# Fitting a nanobody around a loop tyrosine of GH15501

A tyrosine sits in a loop of GH15501, a protein from Diptera, just past a strand and beside a proline. Its ring offers a surface for packing, and its hydroxyl a partner for hydrogen bonds.

Target sequence: MDLHSLFKAVLILYIIRAESSYIVNGLDLQGPIFLHEPPHRVEFSNNSGGLIECSGHGSPPPEVEWTPIPPQQDMVFQLSNGSMMFYPFTAEKYRHEVHATVYRCKLRNLVGTVLSREVHVRGGK

Starting nanobody: EVQLVESGGGLVQTGDSLRLSCAASGSTSGIFWMAWFRQAPGKQRELVARVFRETITQYADFAKVRFTISRDTAKQTVYLQMSSLRPEDTAVYYCAVYVNNDEYWGQGTQVTVSS

The two are predicted to dock like this:
């Protein structure tokens, strides 16, 4: 086998390897879709707290953002899947901008972004 | 009034597993969360894992792969299964619960991981 044929064989093997990597990497992209889109209205009692589910899937898995961002972590906790958990609260801890406001959930990955419907929250019912 | 009884701590070697238990008694109706925290010497207390209500879990980054929290609602008991323990996991581990708009804390159980 001469040197010219060896270079061609090496180049061909390199190209095949690169194409195989590209094909595998190109099979998994999908923009976000909701698995659990939050409802238009959410009510919860101050004694039990509340949960607003927001989750979706996509490839890569989407990040979940809420707007507005709750101002106090001791009142609202975002779960690892992106859902919001509202703590039980006494009347003195009620905050209008947390417990009686409108939220929106956003799913985003490198492919695209989707927004939920507006979520009208009423805590303390 | 809530009382917490922790158990399962001890001295183990790197790579070992331990299971911590914490039983809650008293006015435990309506527990919102149960959790494990830890405090190493000279450091601030930090969350290890928490379970909201019965099944919704939260983990610190260092705990996500190696530790599992679970709750037995009938026994009002929370467990922390710790695997692949490392010397940096050496700390006092505290059980905590949120119920009746208050936090209650256990006395802590020592976990020591030798090289």
């Amino acid at each position: 086998m001469d040197l010219h044929s060896l270079f061609k064989a090496v180049l061909i093997l390199y190209i095949i390897r690169a194409e195989s990597s590209y094909i595998v990497n190109g099979l998994d992209l999908q923009g976000p879709i909701f698995l659990h889109e939050p409802p238009h209205r959410v009510e919860f009692s101050n004694n039990s707290g509340g949960l607003i589910e927001c989750s979706g899937h996509g490839s890569p898995p989407p990040e979940v953002e809420w707007t507005p961002i709750p101002p106090q972590q001791d009142m609202v906790f975002q779960l690892s899947n992106g859902s919001m958990m509202f703590y039980p609260f006494t009347a003195e801890k009620y905050r209008h901008e947390v417990h009686a406001t409108v939220y929106r959930c956003k799913l985003r990955n490198l492919v695209g972004t989707v927004l939920s419907r507006e979520v009208h929250v009423r805590g303390g019912k | 009034e809530v009382q917490l009884v922790e158990s399962g701590g001890g001295l183990v070697q790197t790579g070992d597993s331990l299971r911590l238990s914490c039983a809650a008694s008293g006015s435990t109706s309506g527990i919102f969360w149960m959790a494990w925290f830890r405090q190493a010497p000279g450091k601030q207390r930090e969350l290890v894992a928490r379970v909201f209500r019965e099944t919704i879990t939260q983990y610190a980054d260092f705990a996500k792969v190696r530790f599992t929290i679970s709750r037995d609602t009938a026994k009002q008991t929370v467990y922390l299964q710790m695997s692949s323990l490392r010397p940096e996991d050496t700390a006092v581990y505290y059980c905590a619960v949120y119920v009746n708009n208050d936090e209650y804390w256990g006395q802590g159980t020592q976990v020591t991981v030798s090289s």

In the starting model, the nanobody's Phe32, Trp33 and Tyr98 surrounded this residue, target Tyr87, while CDR2 covered target Phe77, Leu79 and Met85. Numbering is sequential along each chain rather than by an antibody scheme.

All structures and binding effects here are computed estimates that only experiments could confirm. Each step altered the parent sequence, the best design up to that point, and substitutions were carried forward only when the variant outranked it.

## Step 1: Position 53

Arg53→Ile ranked lower than the parent sequence. This CDR2 arginine had hydrogen-bonded to the backbone of target Ser48, and without it the complex could not be modelled reliably. Isoleucine's side chain cannot donate a hydrogen bond, so an anchor was probably lost.

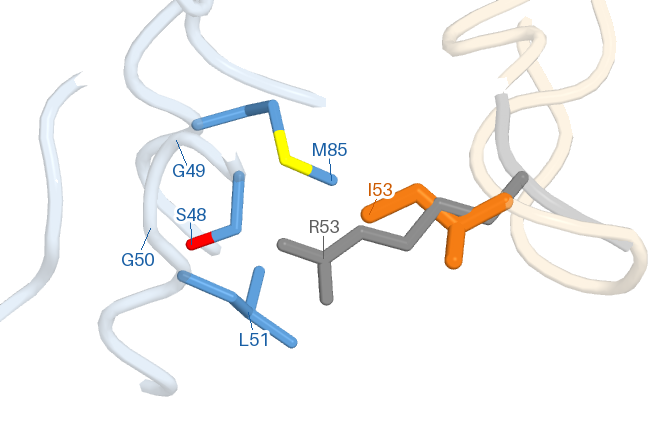
Arg53→Ile near target Ser48 and Met85, with the old side chain gray, the new one orange and target residues blue. These views use one predicted model apiece and draw its polar contacts as dashes; the text follows the consensus of the predictions, so the two can differ.

## Step 2: Positions 50, 53 and 56

Arg50→Phe + Arg53→Phe + Ile56→Trp was predicted to diminish binding. Within CDR2, Arg50 had grazed target Tyr87, Arg53 had bonded to target Ser48, and Ile56 had rested on target Leu79. The variant's placement was uncertain. The new rings may have crowded the interface while stripping it of polar partners.

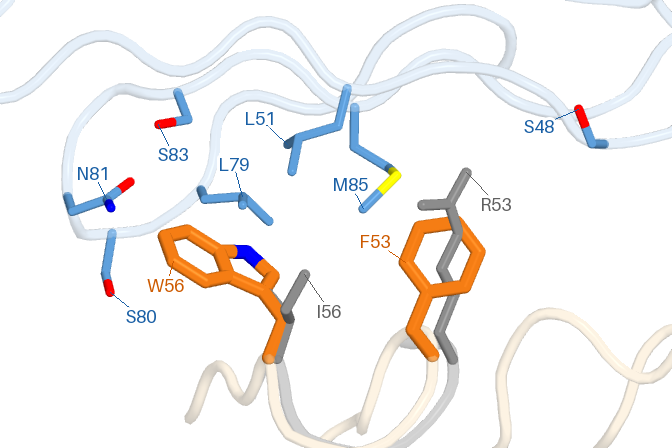
Ile56→Trp and Arg53→Phe, laid onto the parent's pose, near target Ser48, Leu79 and Met85.

## Step 3: Positions 52, 53 and 101

With Phe52→Ser + Arg53→Ser + Asn101→Ser, the design ranked lower. Phe52 in CDR2 had covered target Phe77, Leu79 and Met85, next to Arg53's hydrogen bond, and Asn101 in CDR3 had touched target Thr90. No dependable arrangement emerged, perhaps because serine is too short to reach these partners.

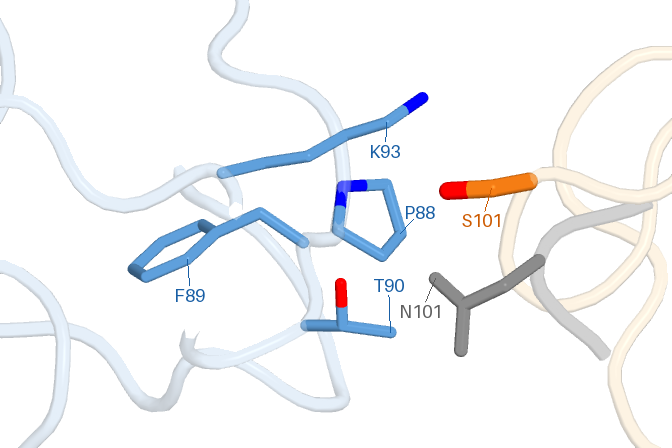
Asn101→Ser, laid onto the parent's pose, near target Pro88, Thr90 and Lys93.

## Step 4: Positions 56, 98 and 101

Ile56→Val + Tyr98→Leu + Asn101→Ser also ranked lower. The original side chains had met target Leu79, Tyr87 and Thr90, respectively. Each replacement was smaller, and leucine removed a CDR3 ring from beside the target's tyrosine. Thinner packing could explain why the model no longer positioned the nanobody with confidence.

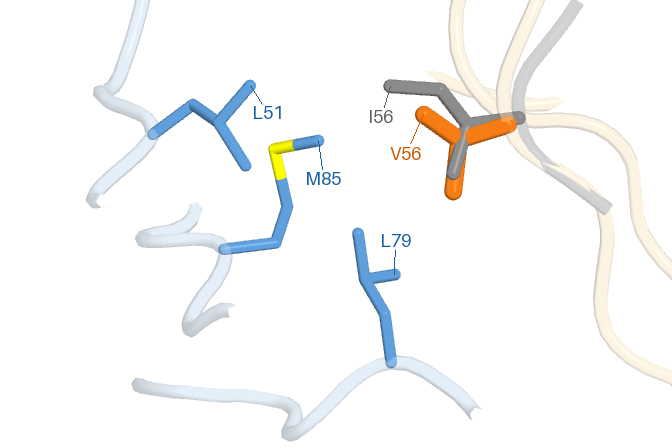
Ile56→Val, laid onto the parent's pose, near target Leu51, Leu79 and Met85.

## Step 5: Position 32

Phe32→Ala was predicted to diminish binding. The CDR1 ring had lain against target Met85, Tyr87 and Pro88, all good partners for an aromatic face. Cutting it back to a methyl group left the binding geometry unresolved. Because the substitution came alone, it suggests that this surface needs a sizeable side chain.

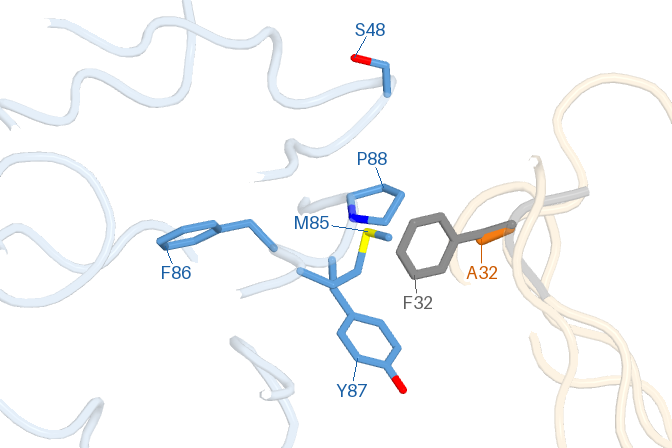
Phe32→Ala, laid onto the parent's pose, near target Met85, Tyr87 and Pro88.

## Step 6: Positions 56, 98 and 101

The combination Ile56→Tyr + Tyr98→Phe + Asn101→Arg ranked below the parent sequence. It added bulk facing target Leu79, removed a hydroxyl beside target Tyr87, and put a long cation where asparagine had touched target Thr90. The resulting model was too uncertain to show which change mattered.

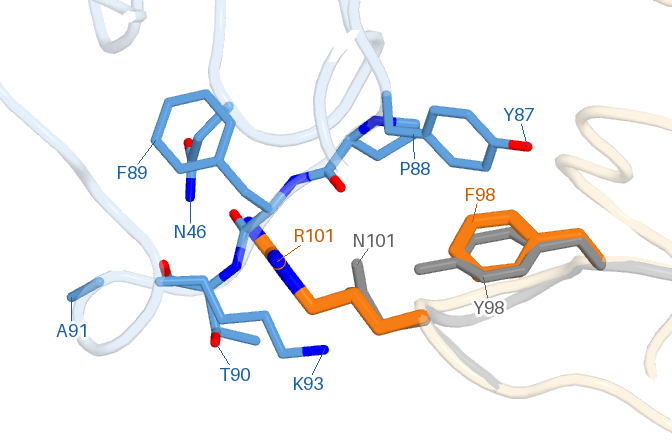
Asn101→Arg and Tyr98→Phe, laid onto the parent's pose, near target Tyr87, Pro88 and Thr90.

## Step 7: Positions 53, 56 and 57

For Arg53→Gly + Ile56→Val + Thr57→Ile, all in CDR2, the prediction was diminished binding. Glycine removed the side chain that had reached target Ser48, and valine shortened the one on target Leu79. Thr57 had made no lasting contact. The nanobody had no clear placement, consistent with the loss of Arg53 in step 1.

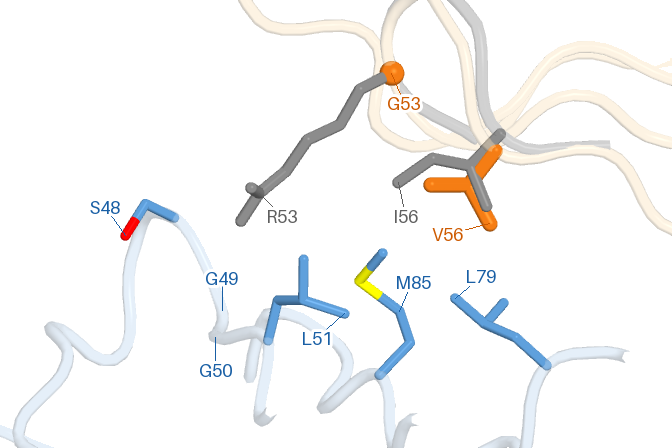
Ile56→Val and Arg53→Gly, laid onto the parent's pose, near target Ser48, Leu79 and Met85.

## Step 8: Position 58

Gln58→Tyr ranked far higher. The CDR2 glutamine had packed against target Phe77 only, whereas tyrosine reached Leu79 as well. A broad ring probably suits these hydrophobic strand residues better than a flexible polar amide does. Tyr58 became part of the parent sequence.

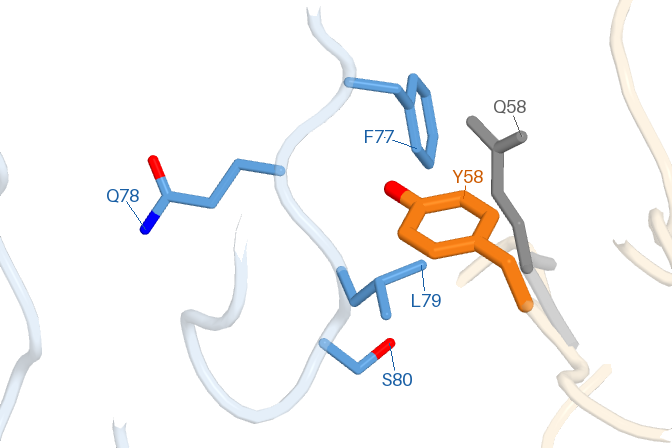
Gln58→Tyr beside target Phe77, Gln78, Leu79 and Ser80.

## Step 9: Positions 32, 52 and 53

Phe32→Gly + Phe52→Tyr + Arg53→Val ranked far below the new parent sequence. It removed both the ring on target Met85, Tyr87 and Pro88 and the side chain bonded to target Ser48, and it added a hydroxyl at the hydrophobic strand patch. No trustworthy complex resulted. Steps 1 and 5 make the two removals plausible causes, so tyrosine at 52 cannot be judged separately.

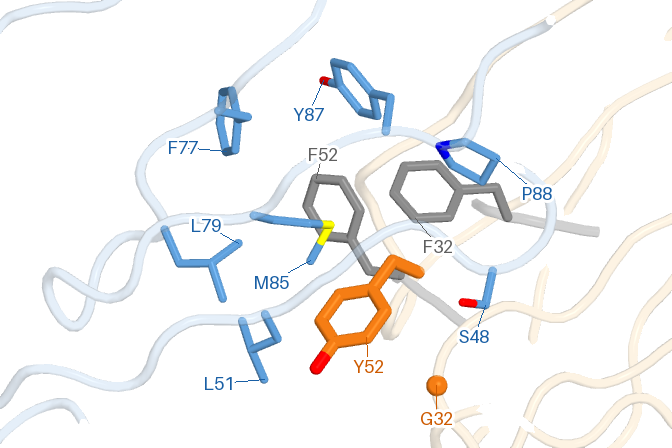
Phe52→Tyr and Phe32→Gly near target Phe77, Leu79, Met85 and Tyr87.

## Step 10: Positions 52, 58 and 98

Phe52→Leu + Tyr58→Phe + Tyr98→Trp was predicted to diminish binding sharply. Phe52 and Tyr58 had shared target Phe77 and Leu79, while Tyr98 had leaned on target Tyr87. The replacements were all hydrophobic, yet the variant could not be docked convincingly. Shape or the lost hydroxyls may have mattered.

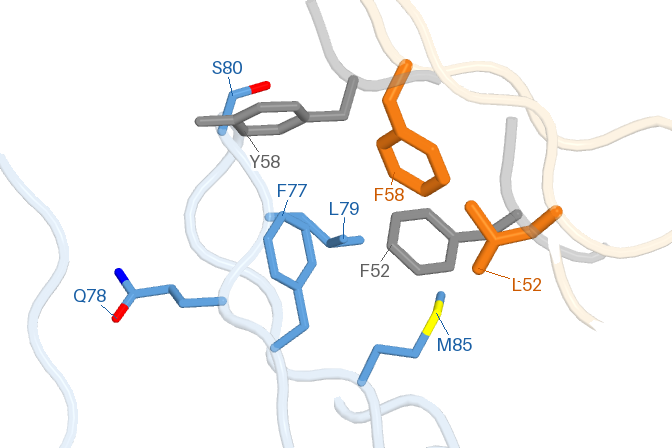
Phe52→Leu and Tyr58→Phe near target Phe77, Leu79 and Met85.

## Step 11: Positions 32, 33 and 52

The variant with Phe32→Leu + Trp33→Phe + Phe52→Ser ranked much lower. Trp33 in CDR1 had both packed against and hydrogen-bonded to target Tyr87, and phenylalanine lacks its ring NH. The other substitutions took away the rings flanking target Met85. Together these losses plausibly account for the poorly defined interface.

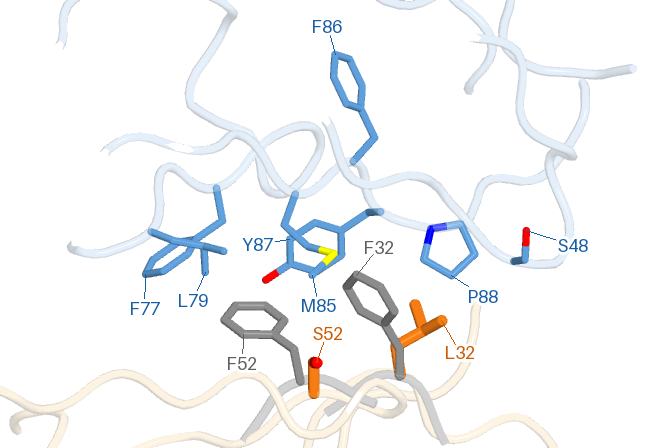
Phe32→Leu and Phe52→Ser, laid onto the parent's pose, near target Phe77, Met85 and Tyr87.

## Step 12: Position 103

Glu103→Arg ranked far lower. This CDR3 glutamate had no persistent contact with the target, yet reversing its charge left the nanobody's position in doubt. The contacts do not explain the result.

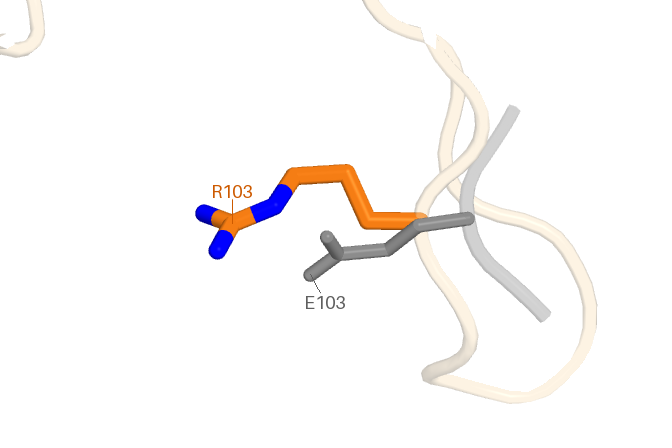
Glu103→Arg, laid onto the parent's pose, with no target residue close enough to be drawn.

## Step 13: Positions 101, 102 and 103

Asn101→Lys + Asp102→Glu + Glu103→Arg was predicted to boost binding. Where Asn101 had touched only target Thr90, lysine lay along target Asn47, Pro88, Phe89 and Thr90. It hydrogen-bonded to Asn47 and, through its own backbone, to target Lys93. The other two CDR3 positions, previously without stable partners, formed salt bridges: Glu102 with target Lys93 and Arg103 with target Asp74.

Elsewhere, framework Leu47 met target Phe77 and Tyr98 bonded to the backbone of target Pro88, although Arg50 lost a hydrogen bond it had been making to target Tyr87. Since arginine at 103 had ranked far lower alone, its value apparently depended on its neighbours. All three substitutions were carried forward.

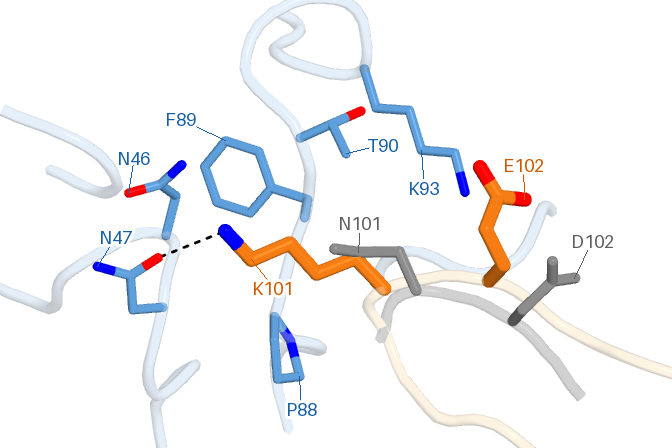
Asn101→Lys and Asp102→Glu near target Asn47, Pro88, Thr90 and Lys93.

## Step 14: Positions 52, 98 and 101

Phe52→Leu + Tyr98→Met + Lys101→Arg fell far lower in the ranking. Phe52 had by now spanned target Phe77, Leu79, Met85 and Tyr87, and Tyr98 had engaged target Tyr87 and Pro88. Both rings were lost, and arginine's wider tip may have fitted poorly by target Asn47. With no reliable model of the complex, these explanations remained tentative.

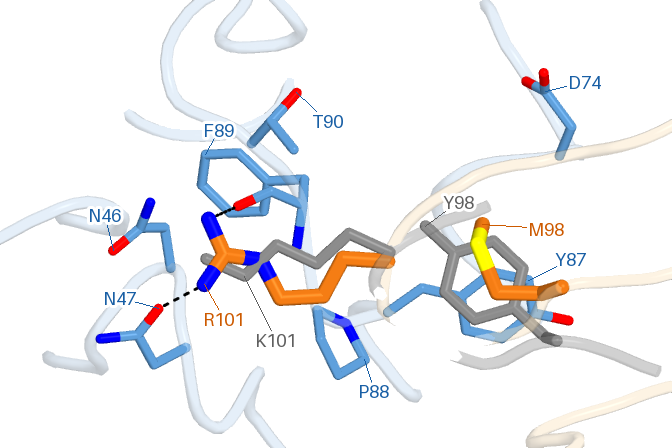
Lys101→Arg and Tyr98→Met near target Asn47, Tyr87, Pro88 and Thr90.

## Step 15: Position 58

Tyr58→Trp ranked about level with the parent sequence, in which Tyr58 lay against target Phe77 and Ser80. The larger indole kept those contacts and added target Leu79, and Arg50 regained its hydrogen bond to target Tyr87. The extra contacts brought no clear advantage, so tyrosine stayed.

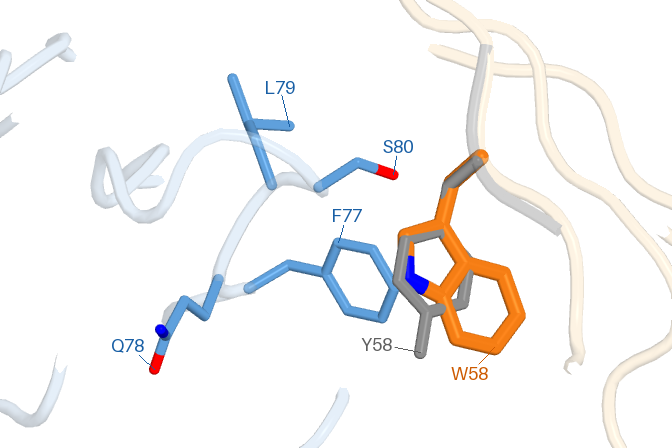
Tyr58→Trp beside target Phe77, Leu79 and Ser80.

## Step 16: Positions 53, 98 and 103

A steep drop in binding was predicted for Arg53→Asn + Tyr98→Asn + Arg103→Asn. The original residues had supplied the hydrogen bond to target Ser48, the contacts with target Tyr87 and Pro88, and the salt bridge to target Asp74. Asparagine is polar but short and neutral, and probably could not take over these roles. The variant's orientation remained unsettled.

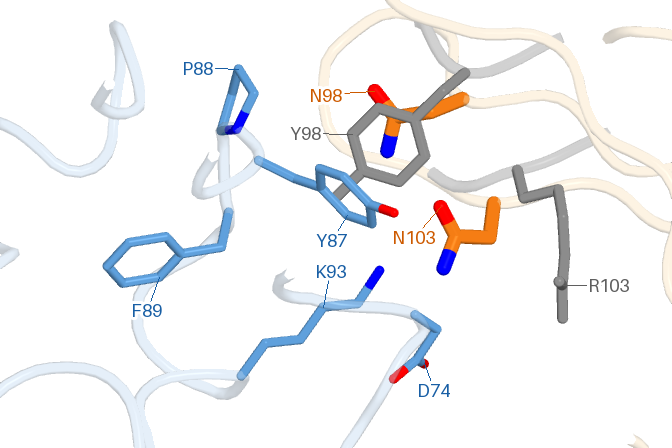
Tyr98→Asn and Arg103→Asn near target Asp74, Tyr87 and Pro88.

## Step 17: Positions 30, 54 and 58

Gly30→Asn + Glu54→Gly + Tyr58→Trp ranked higher. As in step 15, tryptophan covered target Phe77, Leu79 and Ser80, and Arg50 bonded to target Tyr87. Neither position 30 in CDR1 nor position 54 in CDR2 made steady target contact, before or after.

Tryptophan alone had been neutral, so one or both of its companions seem to have contributed, perhaps through loop shape or the removal of a negative charge. The contacts do not show how. All three entered the parent sequence.

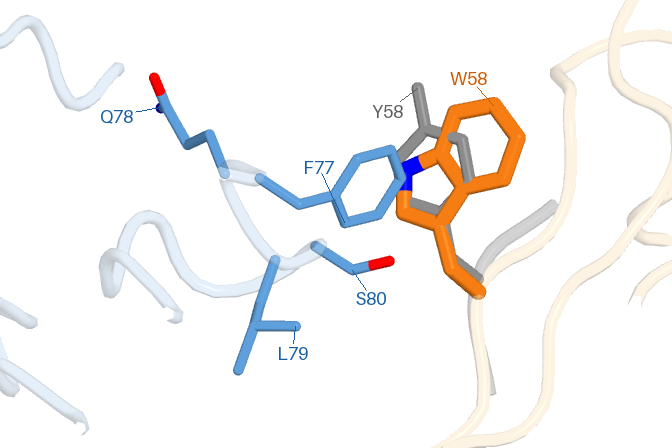
Tyr58→Trp near target Phe77, Gln78, Leu79 and Ser80.

## Step 18: Positions 101, 102 and 103

Lys101→Gly + Glu102→Arg + Arg103→Asp was predicted to diminish binding greatly. Glycine kept the backbone hydrogen bond to target Lys93 but lost the lysine's other contacts. Both salt bridges disappeared, as expected when positions 102 and 103 carried the same charges as their former partners, target Lys93 and Asp74. Trp33 also lost its hydrogen bond to target Tyr87.

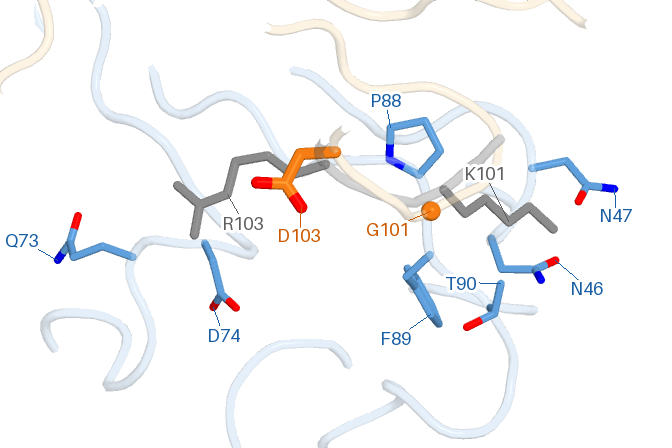
Lys101→Gly and Arg103→Asp near target Asn47, Asp74, Pro88 and Thr90.

## The resulting design

The best design came from step 17 and carried Gly30→Asn + Glu54→Gly + Gln58→Trp + Asn101→Lys + Asp102→Glu + Glu103→Arg. It ranked far higher than the starting nanobody, and its interface was predicted with confidence.

Final sequence: EVQLVESGGGLVQTGDSLRLSCAASGSTSNIFWMAWFRQAPGKQRELVARVFRGTITWYADFAKVRFTISRDTAKQTVYLQMSSLRPEDTAVYYCAVYVNKERYWGQGTQVTVSS

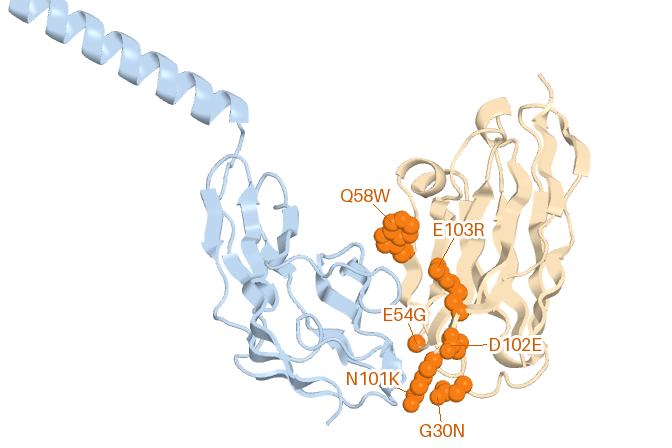
The final complex, with the target pale blue, the nanobody pale orange and side chains that differ from the start as orange spheres.

## What this target wants from a binder

The predictions favor an aromatic core. Binder Phe32, Trp33 and Tyr98 surrounded target Tyr87, with hydrogen bonds to it from Trp33 and Arg50. Binder Phe52, Ile56, Leu47 and a large ring at 58, either tyrosine or tryptophan, covered the strand patch of target Phe77, Leu79 and Met85.

Around that core, they favor long, charged side chains: binder Arg53 reaching the backbone of target Ser48, Lys101 extending to target Asn47, a negative residue at 102 for target Lys93, and a positive one at 103 for target Asp74. The last three are best treated as a set.

They argue against shrinking Phe32, replacing Arg53, introducing Arg103 alone, or facing the target's charges with like charges. Every variant that altered Trp33, Phe52, Ile56 or Tyr98 also ranked lower, though always alongside other substitutions, so the case for preserving each of those is less direct.